# Nanobody substitutions at the CutA interface

The target is the bacterial divalent-cation tolerance protein CutA.

Target sequence: MADAVLVLTTVADDEHAERLPRLLIEERLAACVNVYPSMISIYHWKGRIERDAERQVVIKTTRARLEKLERRLKESHPYELPEFLVLNTDGGSDAYLNWVDEETR

Starting nanobody, numbered sequentially along the chain: QVQLVESGGGLVQAGGSLRLSCAASGIIDEINWEGWYRQAPGKERELVAGINVKYGTTYYADSVKGRFTISRDNAKNTVYLQMNSLKPEDTAVYYCAAIIGRSRGNSYWGQGTQVTVSS

In silico complex, binder last:
Amino acid sequence: MADAVLVLTTVADDEHAERLPRLLIEERLAACVNVYPSMISIYHWKGRIERDAERQVVIKTTRARLEKLERRLKESHPYELPEFLVLNTDGGSDAYLNWVDEETR
Amino acid sequence: QVQLVESGGGLVQAGGSLRLSCAASGIIDEINWEGWYRQAPGKERELVAGINVKYGTTYYADSVKGRFTISRDNAKNTVYLQMNSLKPEDTAVYYCAAIIGRSRGNSYWGQGTQVTVSS
């Protein structure tokens, strides 16, 4: 029942913010992909502190899809090291969880 | 830095073919993704085709699937767009873009090459 998961990834504030979510939906790797408004990201990379405009992406999917989702994102994401963080769910409404399952088949 | 130089644009009749080239120079070992974009007058720039450098995975906009092919010659650091069965609506300035991947990417753009498809 509670096998829905959230996957976090990040994109630049550019056309990939629509391209990647659409690809995931079309291939039924996600039931829904939320793309949040532009944000600043501050981080260390290769000895420097970087500051970029990015958008947080939340992918609603099932545990059964995770392996294929990760592979597809790695292959299609323009970043060298794309974010891929999995958050478990402790549950949800039956109707919503069923919908997530149906759309990721 | 990365410099991108497009070539191969021109005037062609509907149904014809063109091959665009984008040669990359500079710190090219860090290019992770390359794409072809186009912009027609009065329209927003759109991604037409893309390629992941490491995996070779390709992407195509629906409007060009089956007609356009993106490829990359890694030895020459050059990406190509083979455009077949051209239509007047393919008329646009075509731009090459590259993303230099660390954990986040920086986009670099060429100056563009004009493609004009006549009826």

All structures here are computer models, and all binding outcomes are predicted from them rather than measured.

## CDR3 and the edge of CDR2

Trial 1 makes Ser103Gly and Ser107Lys in the binder's CDR3 loop, and the computed result is tighter binding. Ser107 has no stable partner, whereas the positively charged lysine forms salt bridges with target Asp14 and Glu15. Position 103 only grazes target Tyr79, before and after. The new charge pairing is a plausible source of the gain, although neither substitution is tested alone. Both carry forward into the reference, the best design so far.

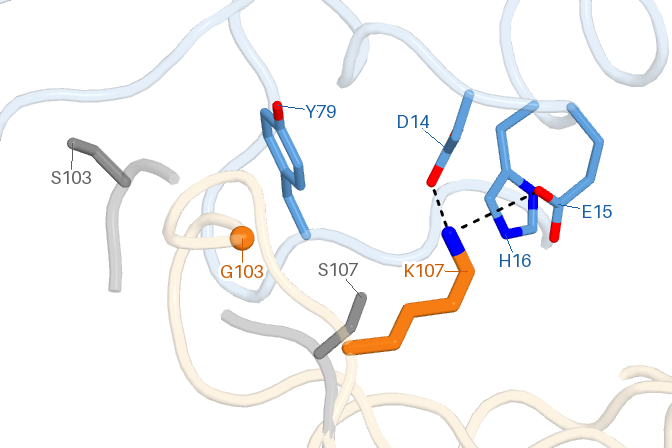
Ser103Gly and Ser107Lys near target Asp14, Glu15 and Tyr79, with old side chains gray, new ones orange and target residues blue. These views use one predicted model apiece and draw its polar contacts as dashes; a bond that most other predictions lack is treated as absent in the text.

In trial 2, Tyr59Gly in CDR2 is predicted to roughly preserve the reference's affinity. Removing the ring ends its packing against target Arg19. Elsewhere, the backbones of binder Gly103 and Arg104 gain hydrogen bonds to target Tyr79 and Asp52, respectively, which may offset the loss. The reference keeps Tyr59.

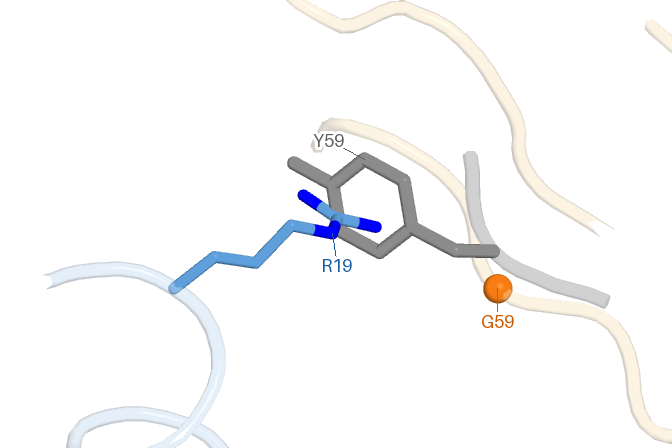
Tyr59Gly beside target Arg19.

Following Gly101Tyr and Gly103Tyr in trial 3, modelled binding is reduced. The glycines only brush target Glu80 and Tyr79, while both new rings lie against target Trp45, and Tyr103 also meets target Tyr43. This added packing does not explain the loss; the loop may need glycine's small size or backbone freedom at one or both positions. Neither substitution is kept.

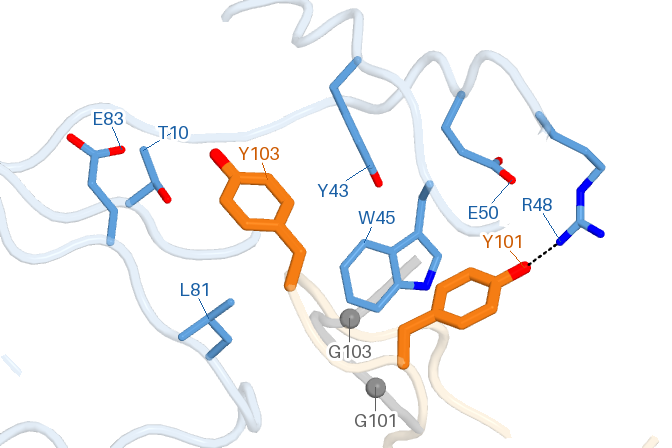
Gly101Tyr and Gly103Tyr near target Tyr43 and Trp45, with the old binder laid onto the new pose.

Trial 4, Gly103Val with Arg104Trp, is predicted to destabilize the complex. Both original residues make only glancing contact. Valine now rests on target Trp45 and Leu81, while tryptophan covers target Tyr43, Asp52, Glu54 and Tyr79 and hydrogen-bonds to that aspartate. Losing glycine's flexibility, or a positive charge near acidic residues, could outweigh these additions. The reference stands.

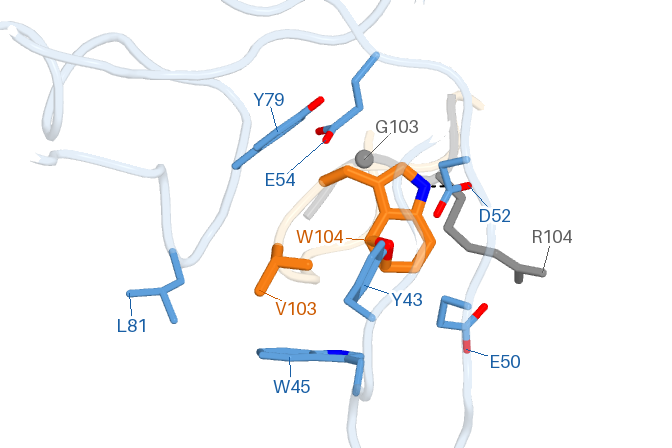
Gly103Val and Arg104Trp among target Tyr43, Trp45, Asp52 and Leu81.

## Around target Arg19

With Trp33Tyr in CDR1, the trial 5 binder is expected to bind about as tightly as the reference. Tyrosine retains tryptophan's packing against target His16 and Pro78, and adds packing and a hydrogen bond with target Arg19. Either aromatic side chain appears to suit this surface, and Trp33 stays.

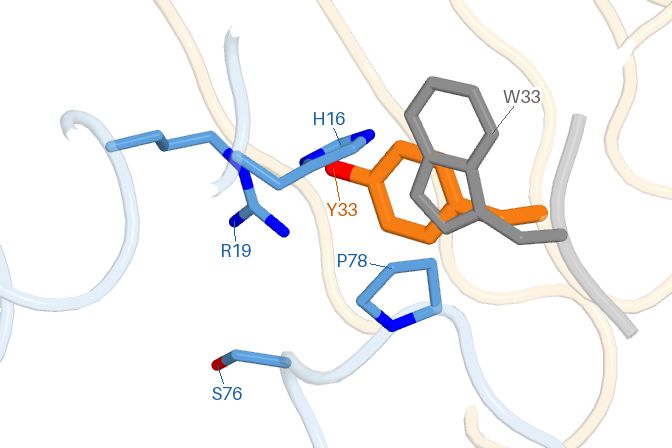
Trp33Tyr with target His16, Arg19 and Pro78.

Trial 6, Tyr59Leu, gives weaker computed binding. Leucine lies against target Arg19 as tyrosine does, so the contacts leave the loss unexplained. Because glycine is tolerated here, a need for the ring is unlikely; leucine's branched shape may instead fit poorly. Tyr59 remains.

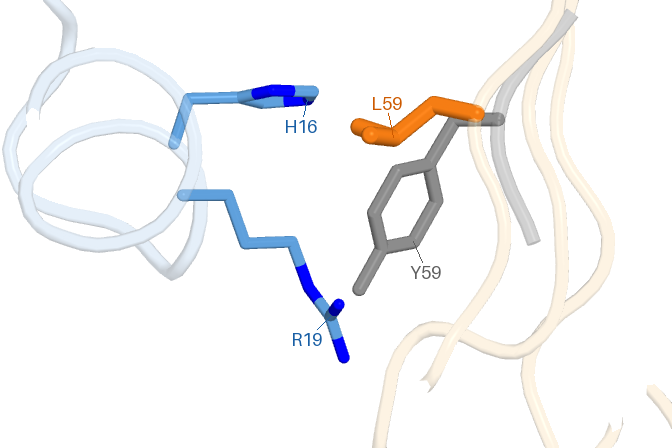
Tyr59Leu beside target His16 and Arg19.

## CDR2 and CDR3 together

In trial 7, Tyr55Asp with Arg102Thr is predicted to reduce affinity sharply. In the reference, Tyr55 rests against target Lys74 and Glu75, while Arg102 skims target Trp45 and Glu80. The variant cannot be placed reliably on the target, so its contacts are unknown. Trading an aromatic ring for a negative charge near target Glu75 could be costly, but the threonine may also contribute. Both are dropped.

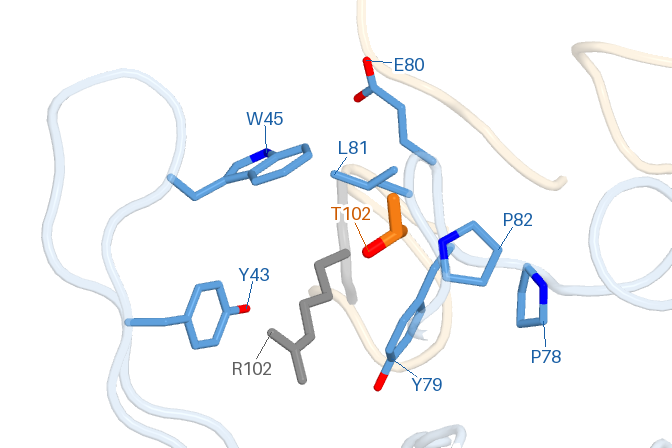
Arg102Thr near target Trp45 and Glu80, with the variant laid onto the earlier design's pose.

After Thr57Asn and Gly103Met in trial 8, predicted binding is reduced. Asparagine keeps threonine's packing against target Glu75 and adds a hydrogen bond to it. Methionine exchanges a faint contact with target Tyr79 for a faint one with target Tyr43. It may restrict the loop while offering little in return, though the two effects cannot be separated. The reference is unchanged.

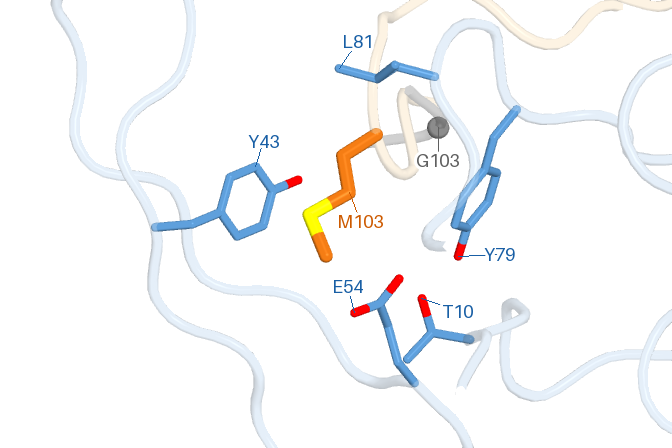
Gly103Met near target Tyr43 and Tyr79, with the old binder laid onto the new pose.

Trial 9 combines Tyr59Glu and Arg102Leu, which destabilizes the modelled complex. Glutamate replaces ring packing with a salt bridge to target Arg19, and binder Leu47 also settles against that arginine. Leu102 packs against target Trp45, which Arg102 only brushes. The salt bridge may not repay the cost of stripping water from its charges, or the loop may miss its positive charge. Neither substitution carries forward.

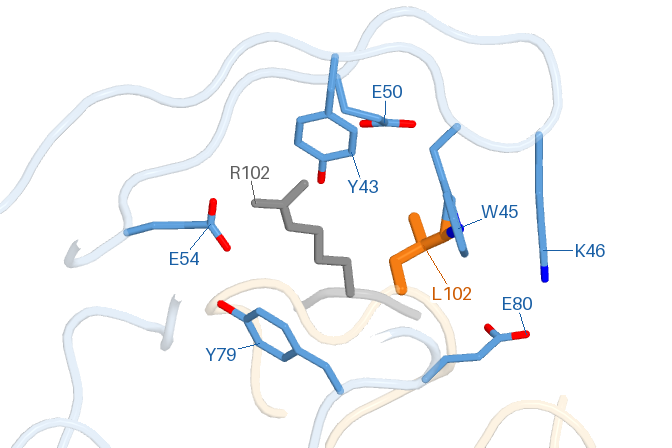
Arg102Leu near target Trp45, Glu54 and Glu80.

With Tyr59Glu and Arg102Val in trial 10, the binder is expected to bind less tightly than the reference. The new contacts resemble those of trial 9, with valine against target Trp45 and an extra hydrogen bond from Glu59 to target His16. Both trials make the binder more negative against a site rich in acidic residues, a possible shared cause, but neither isolates a position. Tyr59 and Arg102 stay.

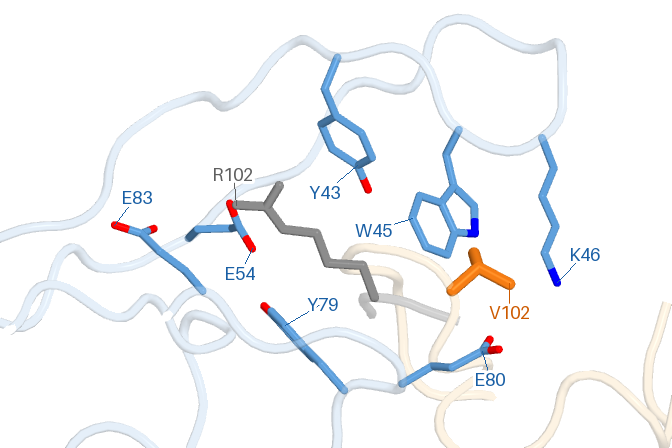
Arg102Val near target Tyr43, Trp45 and Glu80.

## Around target Asp52

Trial 11 makes Arg104Lys and Gly105Ser, and computed binding is tighter. Arg104 scarcely reaches target Asp52, and Gly105 has no lasting contact. Now both backbones hydrogen-bond to that aspartate, as does the serine hydroxyl, and the backbone of binder Gly103 bonds to target Tyr79. A carboxylate can accept hydrogen bonds from several directions, so the pair may help the loop settle around it. Both substitutions enter the reference.

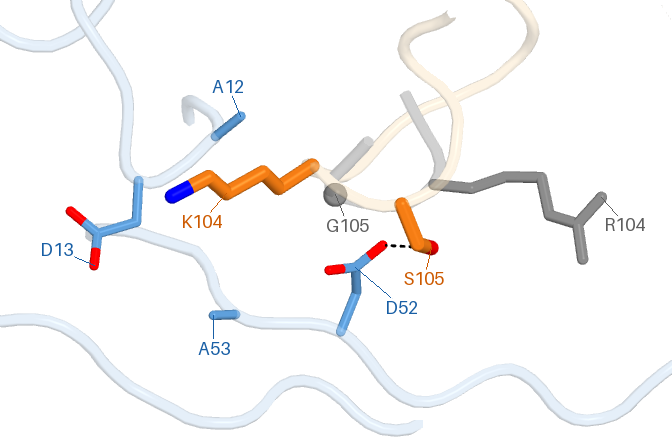
Arg104Lys and Gly105Ser near target Asp13 and Asp52, with the old binder laid onto the new pose.

## From target Glu75 to Glu80

In trial 12, Asn32Thr in CDR1 is predicted to leave affinity close to that of the new reference. Threonine maintains the packing against target Glu80, extends it to target Tyr79 and hydrogen-bonds to the backbone of target Pro78. These extra contacts bring no clear benefit, suggesting that either small polar residue serves. Asn32 is retained.

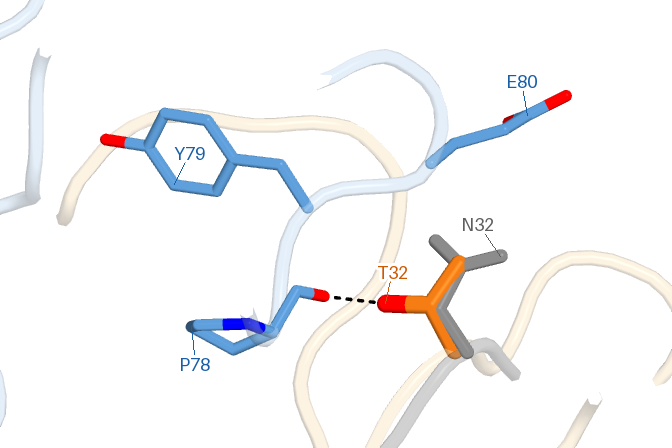
Asn32Thr alongside target Pro78, Tyr79 and Glu80.

Following Asn52Thr and Lys107His in trial 13, modelled binding is reduced. Binder Asn52 hydrogen-bonds to the target backbone at Glu75 and His77; threonine keeps only the first bond and shifts its packing to target Ser76. Histidine, usually neutral, replaces lysine's salt bridges with a hydrogen bond to target Asp14.

Elsewhere, binder Thr57 and Lys104 gain bonds to the target backbone at Glu75 and Asp13, but Lys104 loses its bond to target Asp52. Weaker polar anchoring at either substituted position could explain the result, and neither change is kept.

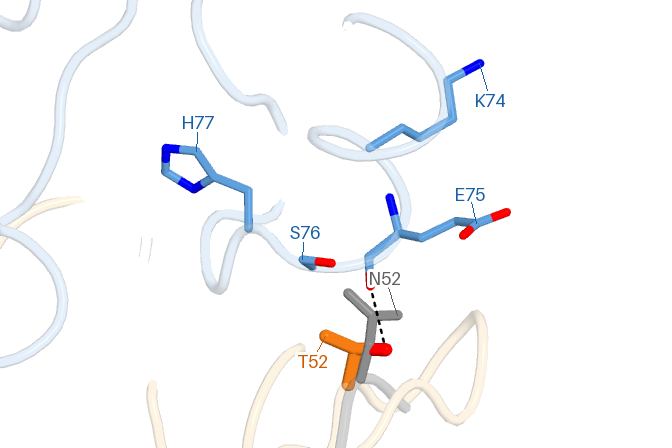
Asn52Thr near target Glu75, Ser76 and His77.

## Around target His16

Trial 14, Ile99Glu in CDR3, is predicted to stabilize the complex. Isoleucine's packing against target Pro78 gives way to a hydrogen bond with target His16. Binder Trp33 also gains contact with target Arg19, and binder Lys104 bonds to the backbone of target Asp13. The glutamate lies close to the like charges of target Asp14 and Glu15, but the gains apparently outweigh the repulsion, perhaps because binder Lys107 partly offsets those charges. Glu99 joins the reference.

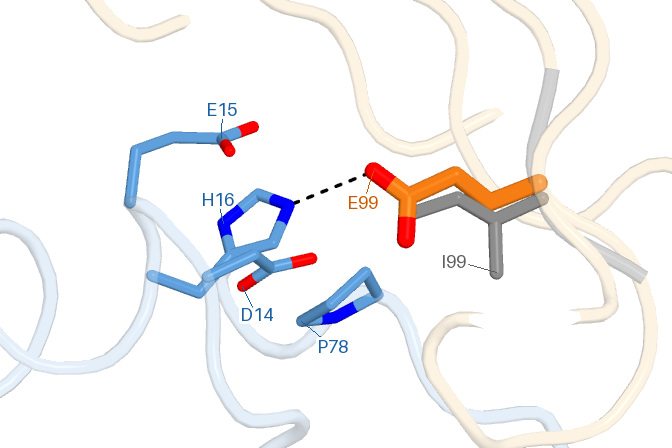
Ile99Glu among target Asp14, Glu15, His16 and Pro78.

## Binder positions 57 and 103

With Thr57Ser and Gly103Ser in trial 15, the binder is expected to bind less tightly. Ser57 still rests on target Glu75 and adds a hydrogen bond to target Arg72. Ser103 trades glycine's backbone bond to target Tyr79 for packing and a hydrogen bond with target Asp52, while binder Lys104 and Ser105 lose their backbone bonds to that aspartate. Ser103 may be displacing its neighbours, although it is not tested alone. The reference stands.

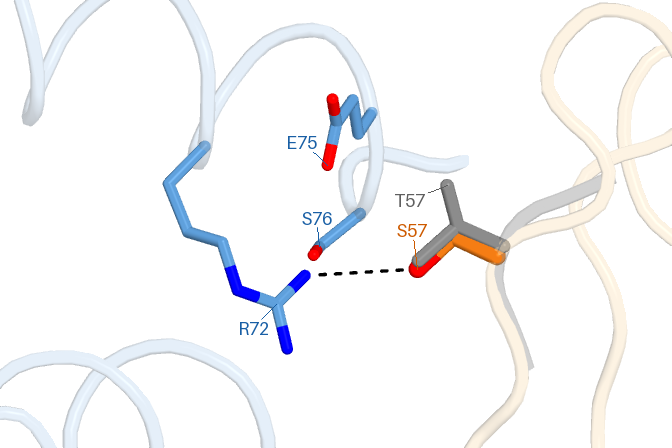
Thr57Ser near target Arg72, Glu75 and Ser76.

Trial 16, Gly103Lys, gives far weaker computed binding. Glycine's backbone bonds to target Tyr79, but the variant yields no trustworthy pose for comparison. This single substitution supports the inference that the loop needs glycine's compactness or flexibility here, even with acidic target residues nearby. Gly103 stays.

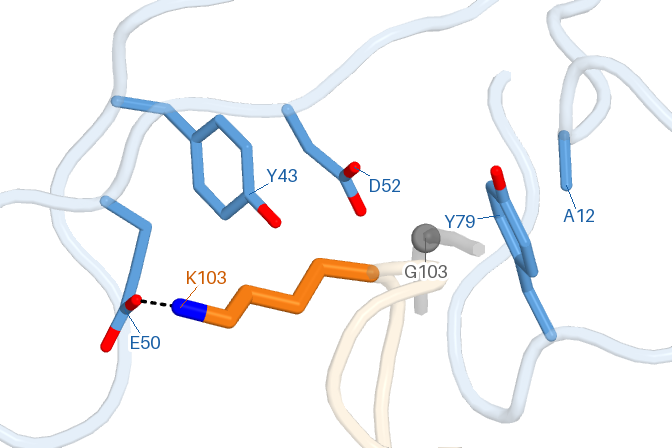
Gly103Lys near target Tyr43, Asp52 and Tyr79.

## The whole interface

The best design is that of trial 14, carrying Ile99Glu, Ser103Gly, Arg104Lys, Gly105Ser and Ser107Lys. Its interface is modelled with confidence, and it is predicted to bind far better than the starting nanobody.

Final sequence: QVQLVESGGGLVQAGGSLRLSCAASGIIDEINWEGWYRQAPGKERELVAGINVKYGTTYYADSVKGRFTISRDNAKNTVYLQMNSLKPEDTAVYYCAAEIGRGKSNKYWGQGTQVTVSS

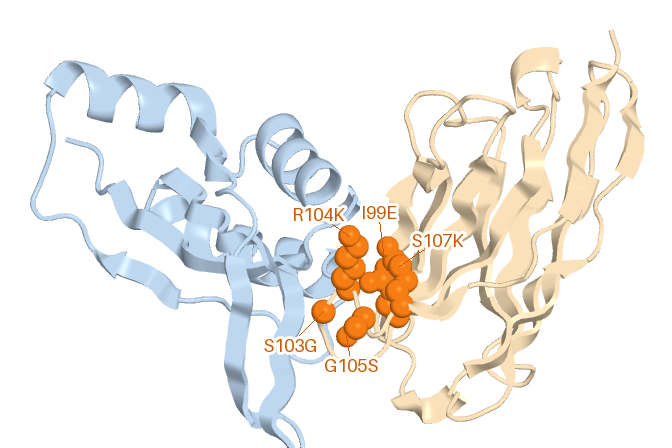
The final complex, with the target pale blue, the binder pale orange and side chains that differ from the start as orange spheres.

The predictions favor a polar CDR3 fitted to CutA's acidic surface. It places a positive side chain at 107 against target Asp14 and Glu15, and glutamate at 99 against target His16. Glycine at 103 bonds to target Tyr79, while Lys104 and Ser105 hold target Asp52, largely through their backbones. Arg102, replaced only in pairs, forms a salt bridge with target Glu54 in the final model.

Outside CDR3, the favored binder has an aromatic residue at 33 against target His16 and Pro78, and a small polar one at 32. On the evidence of paired substitutions, it also keeps Asn52 bonded to the target backbone, with Tyr55 and Thr57 against target Glu75. Position 59 tolerates tyrosine or glycine.

The predictions argue against replacing Gly103, placing leucine at 59, or loading positions 101 to 104 with hydrophobic side chains, which repeatedly add contacts in designs whose predicted binding is weaker.